# Minibinder design against a Bacteroides DUF1573 protein

The target is a DUF1573 domain-containing protein from Bacteroides.

Target sequence: MISENLIDLGEFFLTIPQHCTFTLKNVGDDLLVIDDVITSCGCTSVVYSREPVQPGKSLDLAVTYKADHPEHFNKTITVYCNVPDSPLQLKITGDAQ

Starting binder: QNQKETEIKREIIEFEIEGVIITMTLTAKEIEGLNRNGKPMRLIIYQASMTMRPKNGKANRKKLKRLQKKLQKRMKKKLKKFIKKVQQ

The predicted pose of the binder on its target:
């Protein structure tokens, strides 16, 4: 089974930063704690709060991507947290022109 | 793997502004798994994405940047409404 949390940024021109947001809502009974967020390259940056997320509350991962050459890209954002057992993998894709 | 991912809802909104086709995609996916203590943990990931495609293949960079900024506020507003729909 292939599961993806993917934002397709579509076609855009080089050097124009693209912005997107992942919102993670804690619908469980325990705190959601973000240990770290790792990006696959410096072209992708993520802004987020490290404060624990109470049940019923949400966390925004604010993502900025800026391509410096033409490419079809697929970049991974890896979120290490206390739930689930394995890291969450979020992806952005698109065609930079 | 101990994770399960289920798509709860998807909305796609498409329109054209100034010769640019805009597609906004809104999704909600539930992830179920076990926390470090072996207890069930659940979260919902809400995503909003926007693509811009010029109809004629060429577009002014300043226009695309202006549209991106303008439409990002609109996308955030639509995402908030979408989240409320999922919670009903």
């Amino acid at each position: 089974m292939i599961s993806e949390n993917l934002i397709d940024l579509g076609e855009f021109f080089l050097t124009i930063p693209q912005h997107c947001t992942f919102t993670l809502k804690n619908v469980g009974d325990d705190l959601l704690v973000i240990d770290d967020v790792i990006t696959s390259c410096g072209c992708t940056s993520v802004v987020y709060s490290r404060e624990p997320v109470q049940p019923g509350k949400s966390l925004d991962l604010a993502v900025t991507y800026k391509a410096d050459h033409p490419e079809h890209f697929n970049k991974t954002i890896t979120v290490y947290c206390n739930v689930p057992d394995s890291p969450l993998q979020l992806k952005i894709t698109g065609d930079a022109q | 793997q101990n994770q399960k991912e289920t798509e709860i809802k998807r909305e796609i909104i498409e329109f054209e502004i100034e010769g640019v086709i805009i597609t906004m995609t809104l999704t909600a996916k539930e992830i179920e798994g076990l926390n470090r203590n072996g207890k069930p943990m659940r979260l919902i990931i809400y995503q909003a994405s926007m693509t811009m495609r010029p109809k004629n293949g060429k577009a002014n960079r300043k226009k695309l940047k202006r549209l991106q900024k303008k439409l990002q506020k609109r996308m955030k507003k639509k995402l908030k409404k979408f989240i409320k729909k999922v919670q009903q």

Every structure and every effect on binding described here was computed, not measured in an experiment.

## The binder's first two strands

The first step made K29V in binder strand 2, and the design ranked about level with the start. Lys29 had hydrogen-bonded to the backbone of target Glu4, whereas valine only grazed Ser3 and Asn5. The salt bridge from binder Arg36 to target Asp35 also disappeared, so neither polar link seemed essential.

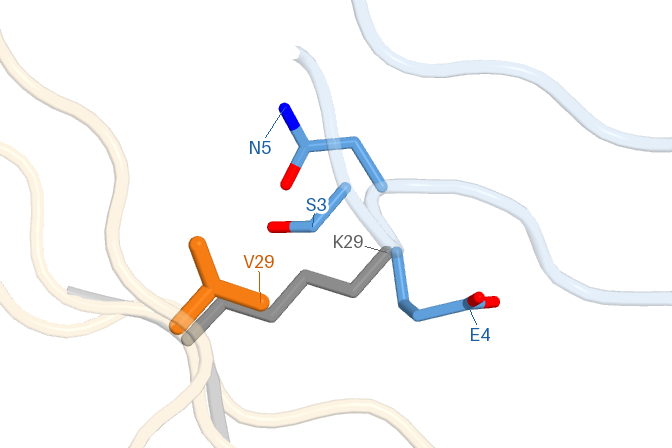
K29V near target Ser3, Glu4 and Asn5, with the old side chain gray, the new one orange and the target's residues blue. Throughout, dashed lines are the polar contacts of just the one model drawn; a bond that most other predictions lack is treated as absent in the text.

Combining Q3N in strand 1 with K29Y and L34W in strand 2 also left the rank essentially unchanged. Binder Asn3 lay against target Pro84 as glutamine had, and Tyr29 traded the hydrogen bond for packing on target Ser3 and Asn5. Despite its size, binder Trp34 only brushed Pro84. The starting design remained the best so far.

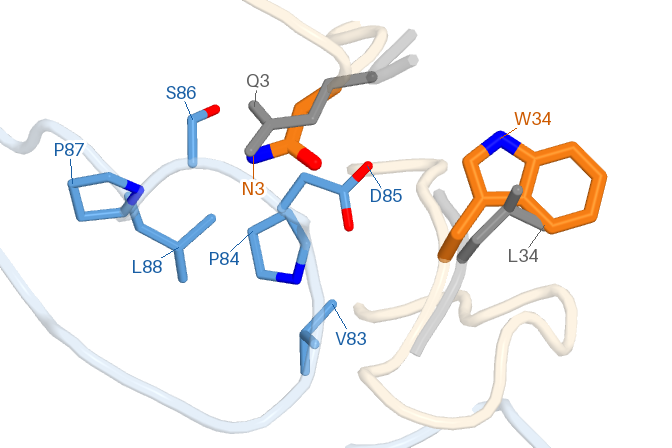
Q3N and L34W beside the target stretch from Val83 to Leu88.

## The pairing strand and its neighbours

With R42E in strand 3 and A59W in the loop before the helix, the design ranked no higher or lower. Binder position 42 kept its backbone hydrogen bonds to target Val27 and Gly28 and its packing on Val27, as suits a position that pairs through its main chain. Binder Trp59 covered target Glu11 and Phe13, where alanine had hardly reached Phe13, but the pair brought no gain and was dropped.

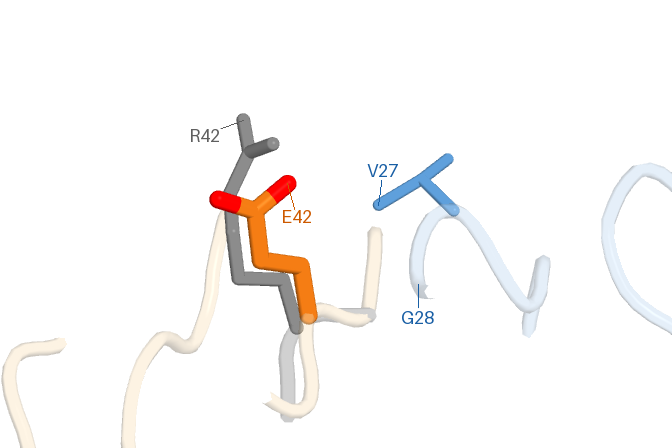
R42E with target Val27 and Gly28.

L43R, one residue along strand 3, ranked far lower. Binder Leu43 had packed against target Leu32, and with arginine the complex could no longer be modelled reliably. A charged group is probably costly to bury among the nonpolar side chains here.

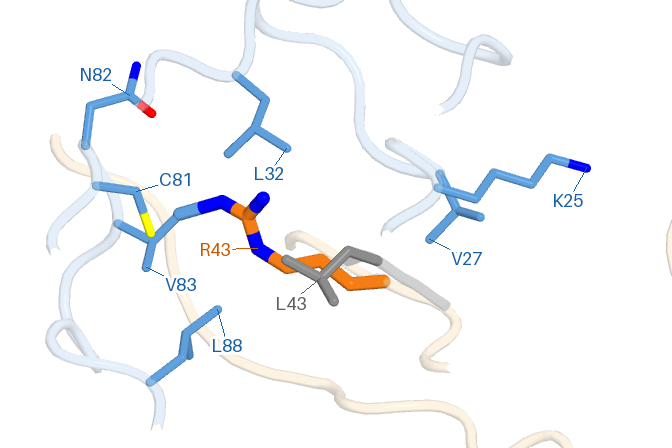
L43R among target residues including Val27, Leu32, Val83 and Leu88.

The next step paired R36L, in the loop after strand 2, with I45Y in strand 3, and the rank fell steeply. Binder Arg36 had bridged to target Asp35 and touched Asn82, while Ile45 had rested on target Leu24. The variant had no dependable bound structure. Tyrosine may be too large or too polar for the space by Leu24, but the two substitutions cannot be separated.

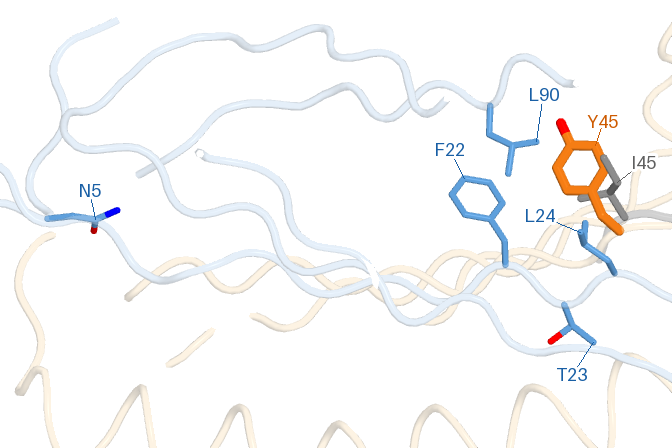
I45Y near target Asn5, Phe22, Leu24 and Leu90.

L43E with S49D, both in strand 3, ranked far below the best design so far. Two acids replaced side chains that had lain against target Leu32 and Ile7, respectively. Again no binding position emerged clearly, plausibly because those hydrophobic partners offer nothing to a charge.

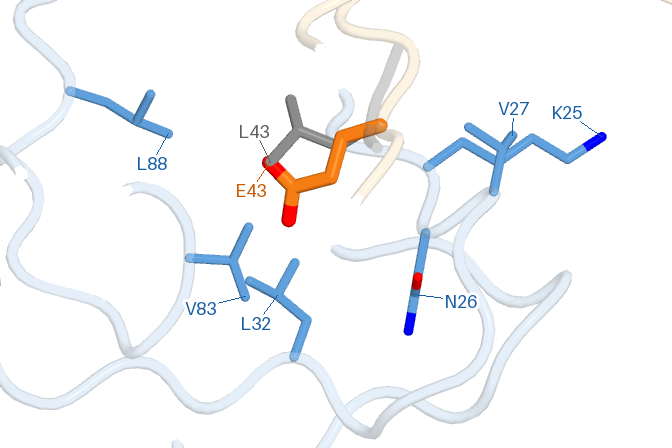
L43E, with the variant laid onto the earlier design's pose, near target Val27, Leu32, Val83 and Leu88.

A step spanning strand 2, strand 3 and the helix made K29I, M41L and Q72N, with little effect on rank. Binder Ile29 lost the hydrogen bond to target Glu4, and Asn72 kept only a faint contact with target His19. Binder Leu41 stayed on target Val83 and touched Asn82 instead of Asp30, suggesting that either nonpolar residue can serve there.

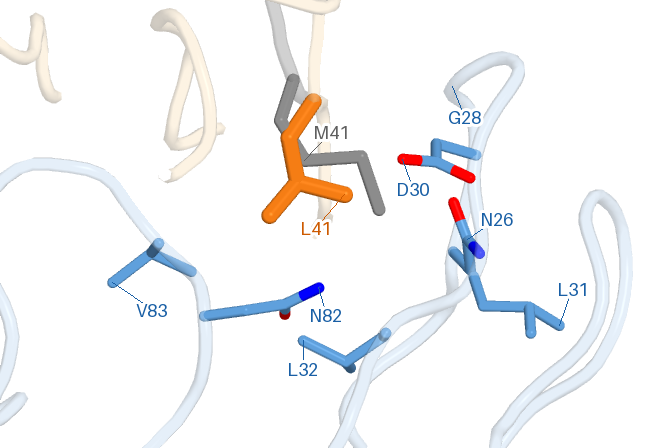
M41L among target residues including Asp30, Leu32, Asn82 and Val83.

I44Y, in strand 3, ranked lower. Like isoleucine, binder Tyr44 formed backbone hydrogen bonds with target Lys25 and packed on Val27, so the contacts do not account for the drop. The β-branched isoleucine may simply fit this stretch of paired strand better than a ring.

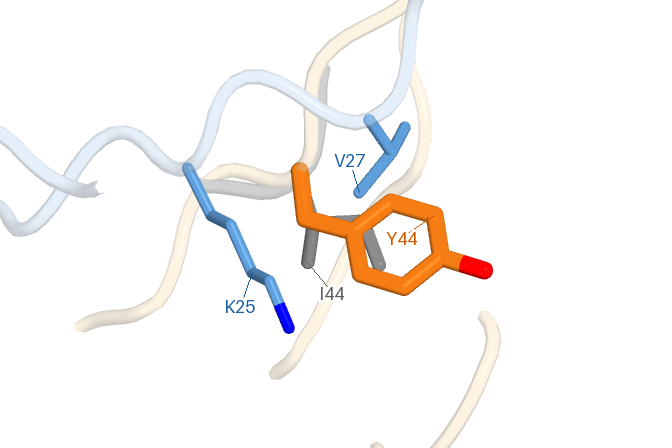
I44Y beside target Lys25 and Val27.

Further along the strand, Q47R made no real difference to the rank. Binder Gln47 had hydrogen-bonded to the backbone of target Leu6 and lain across Ile7 and Phe22. Arginine kept that packing and moved its hydrogen bond to Asn5, while binder Arg36 lost touch with target Asn82. A long side chain with a polar tip seems to have several options here.

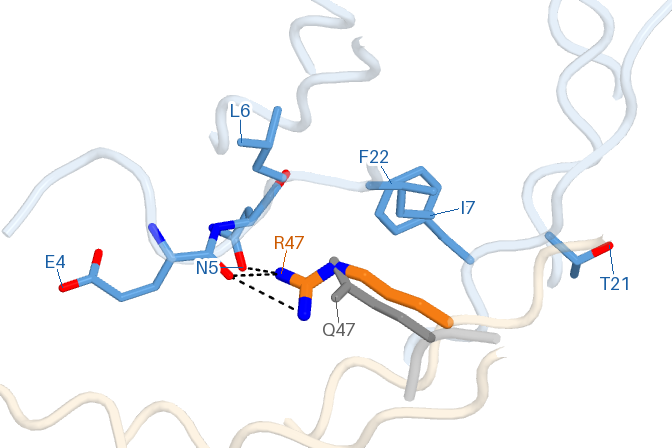
Q47R with target residues including Asn5, Leu6, Ile7 and Phe22.

Tried alone, L43E ranked far lower. With the leucine that had contacted target Leu32 gone, the model again failed to settle on a complex. This substitution was therefore enough for a large loss without S49D. Since both charges fared badly, binder position 43 appears to need a hydrophobic side chain.

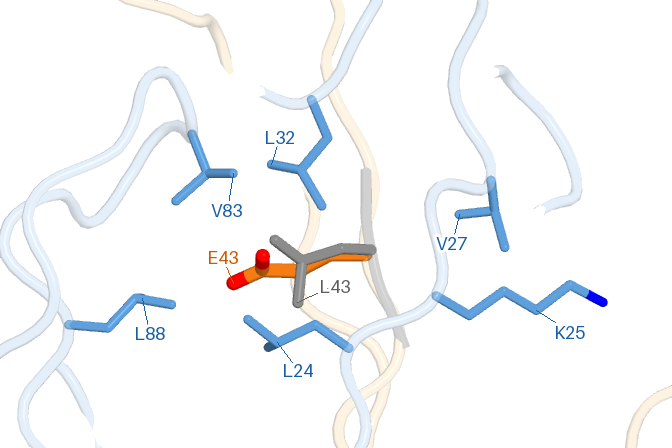
L43E near target Leu24, Val27, Leu32, Val83 and Leu88.

## The helix and the rim of the sheet

L64Y, in the binder's helix, ranked far higher and became the best design so far. Leu64 had touched target Phe13 and Ile16, whereas tyrosine packed on Phe13 alone, and binder Ser49 lost its contact with target Ile7. The gain thus came without new partners for position 64. An aromatic ring may complement the flat side chain of Phe13 better than a leucine does.

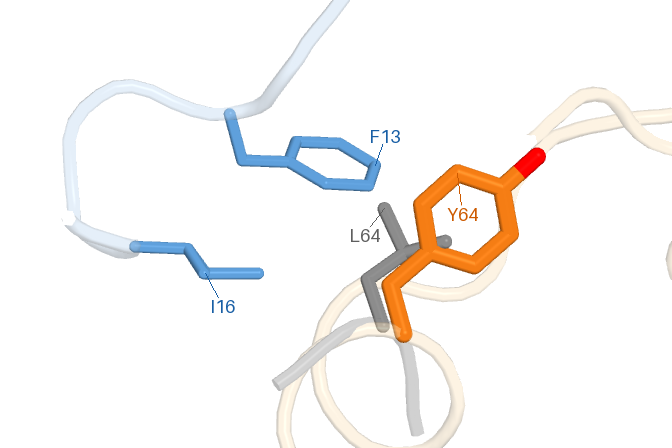
L64Y with target Phe13 and Ile16.

On this new background, the loop substitution R36E lowered the rank. Binder Arg36 was by then only skimming target Asp35 and Cys81, and glutamate made equally faint contacts with Asn82 and Pro84. No salt bridge was there to lose, but an acid near target Asp35 may have been repelled.

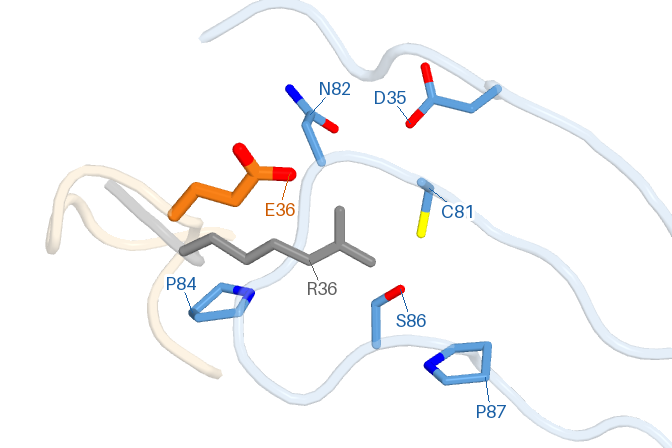
R36E near target Asp35, Cys81, Asn82 and Pro84.

I45Q in strand 3 also ranked below the Tyr64 design. Glutamine kept isoleucine's contact with target Leu24 and added a hydrogen bond to Asn5, which binder Gln47 stopped touching. Elsewhere, binder Ile31, Leu34 and Met41 gained contacts with target Leu88, Asp85 and Asp30, respectively. These additions apparently did not repay the cost of putting a polar amide against a hydrophobic patch.

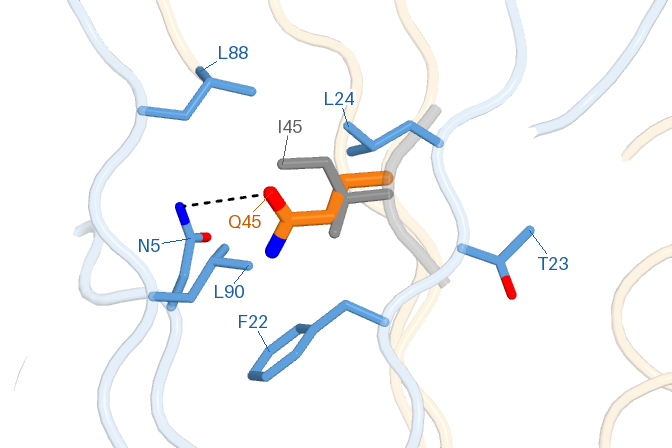
I45Q among target residues including Asn5, Phe22, Leu24 and Leu88.

R36A, I44F and Q68R, spread over the loop, strand 3 and the helix, together ranked far lower. Binder Ala36 had no lasting contact with the target, and Phe44 kept the contacts of isoleucine. Binder Gln68 had hydrogen-bonded to target Gln18 and the backbone of Pro17, but arginine merely leaned on Gln18. Those lost bonds may have mattered, as may the ring at position 44, given the I44Y result. The blame cannot be assigned to any one change.

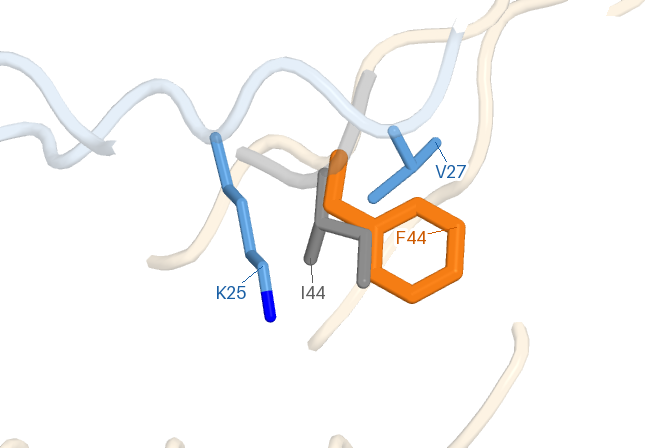
I44F beside target Lys25 and Val27.

T6R in strand 1 with Y46F in strand 3 ranked higher, and both were carried forward. Binder position 6 had no stable target contact before or after. Binder Phe46, like tyrosine, paired its backbone with target Thr23 and lay over Thr23 and Lys25. The hydroxyl was evidently dispensable, but the contacts reveal neither why the design improved nor which substitution was responsible.

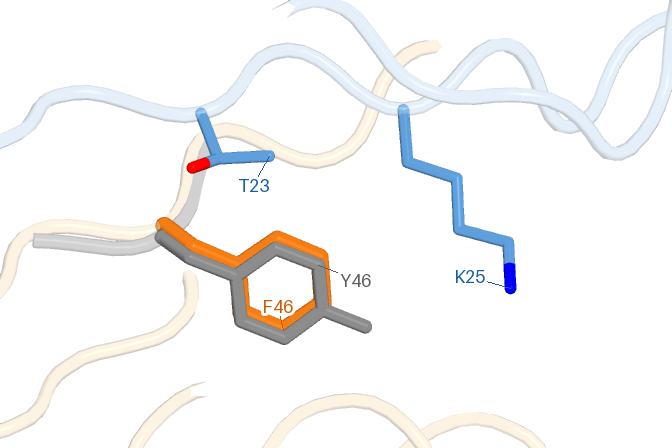
Y46F with target Thr23 and Lys25.

The rank rose with E30R in strand 2 plus R61E and K65R in the helix, and all three joined the best design so far. Binder Arg30 just reached target Val27, where glutamate had made no lasting contact. Binder Glu61 kept the packing on target Phe13, added Ile16 and hydrogen-bonded to Thr15. Binder Arg65 stayed on Ile16 and gained a hydrogen bond to the Thr15 backbone. A better hold on this target loop is a likely explanation, although no substitution was tested alone.

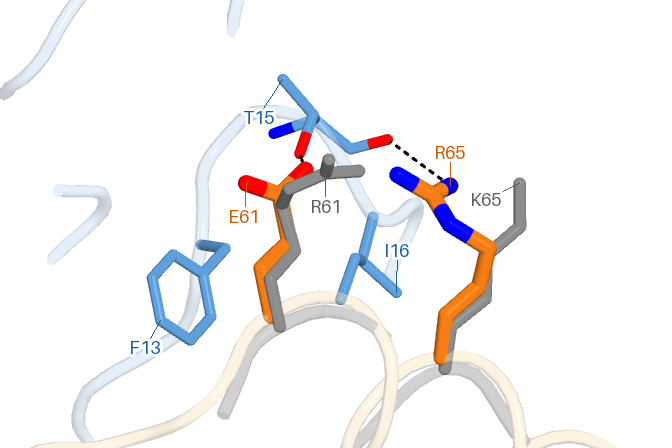
R61E and K65R with target Phe13, Thr15 and Ile16.

## Strand 3, the helix and strand 1

R42K and Q47K in strand 3, with Q72E in the helix, ranked about the same and were not kept. Binder Lys42 preserved the pairing with target Val27 and Gly28. Lys47 retained glutamine's contacts and added a hydrogen bond to the backbone of target Glu4. Binder Glu72 lost a marginal contact with target His19, while Ile45 picked up target Leu88. Positions 42 and 47 again appeared tolerant.

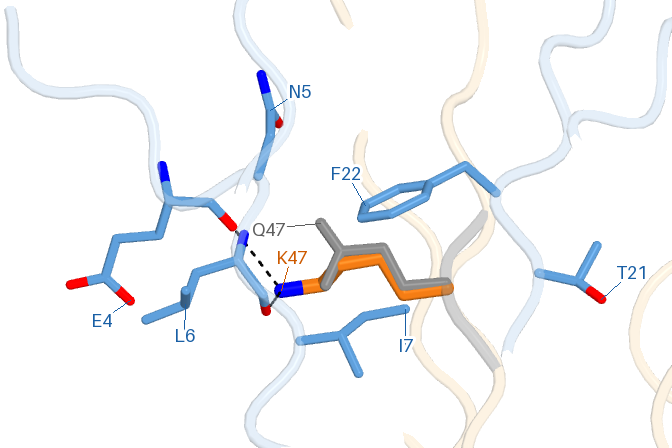
Q47K with target residues including Glu4, Leu6, Ile7 and Phe22.

K4V, in binder strand 1, left the rank about where it was and was also set aside. Neither lysine nor valine touched the target consistently, which fits the lack of effect.

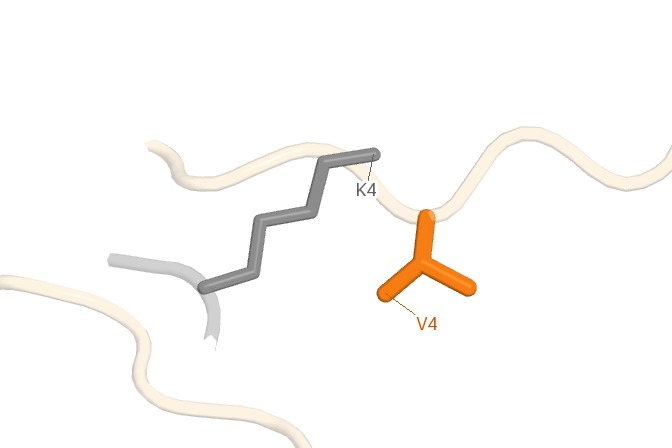
K4V, with the old binder laid onto the new pose and no target residue close enough to be drawn.

## The resulting design

The best design overall carried T6R, E30R, Y46F, R61E, L64Y and K65R. It ranked far higher than the start, and its interface was predicted with confidence.

Final binder: QNQKEREIKREIIEFEIEGVIITMTLTAKRIEGLNRNGKPMRLIIFQASMTMRPKNGKANEKKYRRLQKKLQKRMKKKLKKFIKKVQQ

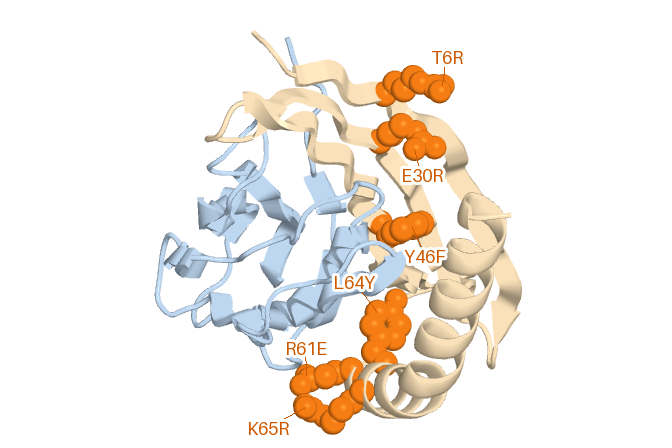
The whole final complex, with the target pale blue, the binder pale orange and the side chains that differ from the start as orange spheres.

## What the target wants

The predictions favor a binder strand that pairs with the target from Thr21 to Gly28, through the backbone of binder positions 42, 44, 46 and 48. Leu43 and Ile45 should stay hydrophobic, facing the target patch around Leu24, Leu32 and Val83. Isoleucine is preferred at 44, and phenylalanine works at 46. Position 47 accepts glutamine, arginine or lysine, long side chains that can cross target Ile7 and Phe22 and still form a hydrogen bond.

On the helix, the clearest predicted gain in binding came from Tyr64 against target Phe13. Glu61, Arg65 and Gln68 accompany it, with polar groups that reach the target from Thr15 to Gln18. Binder positions 4, 29, 42 and 72 look permissive.

The predictions argue against either charge at binder position 43, a polar residue at 45, an aromatic ring at 44 and an acid at 36 near target Asp35. Extra contacts alone did not reliably raise a design's rank.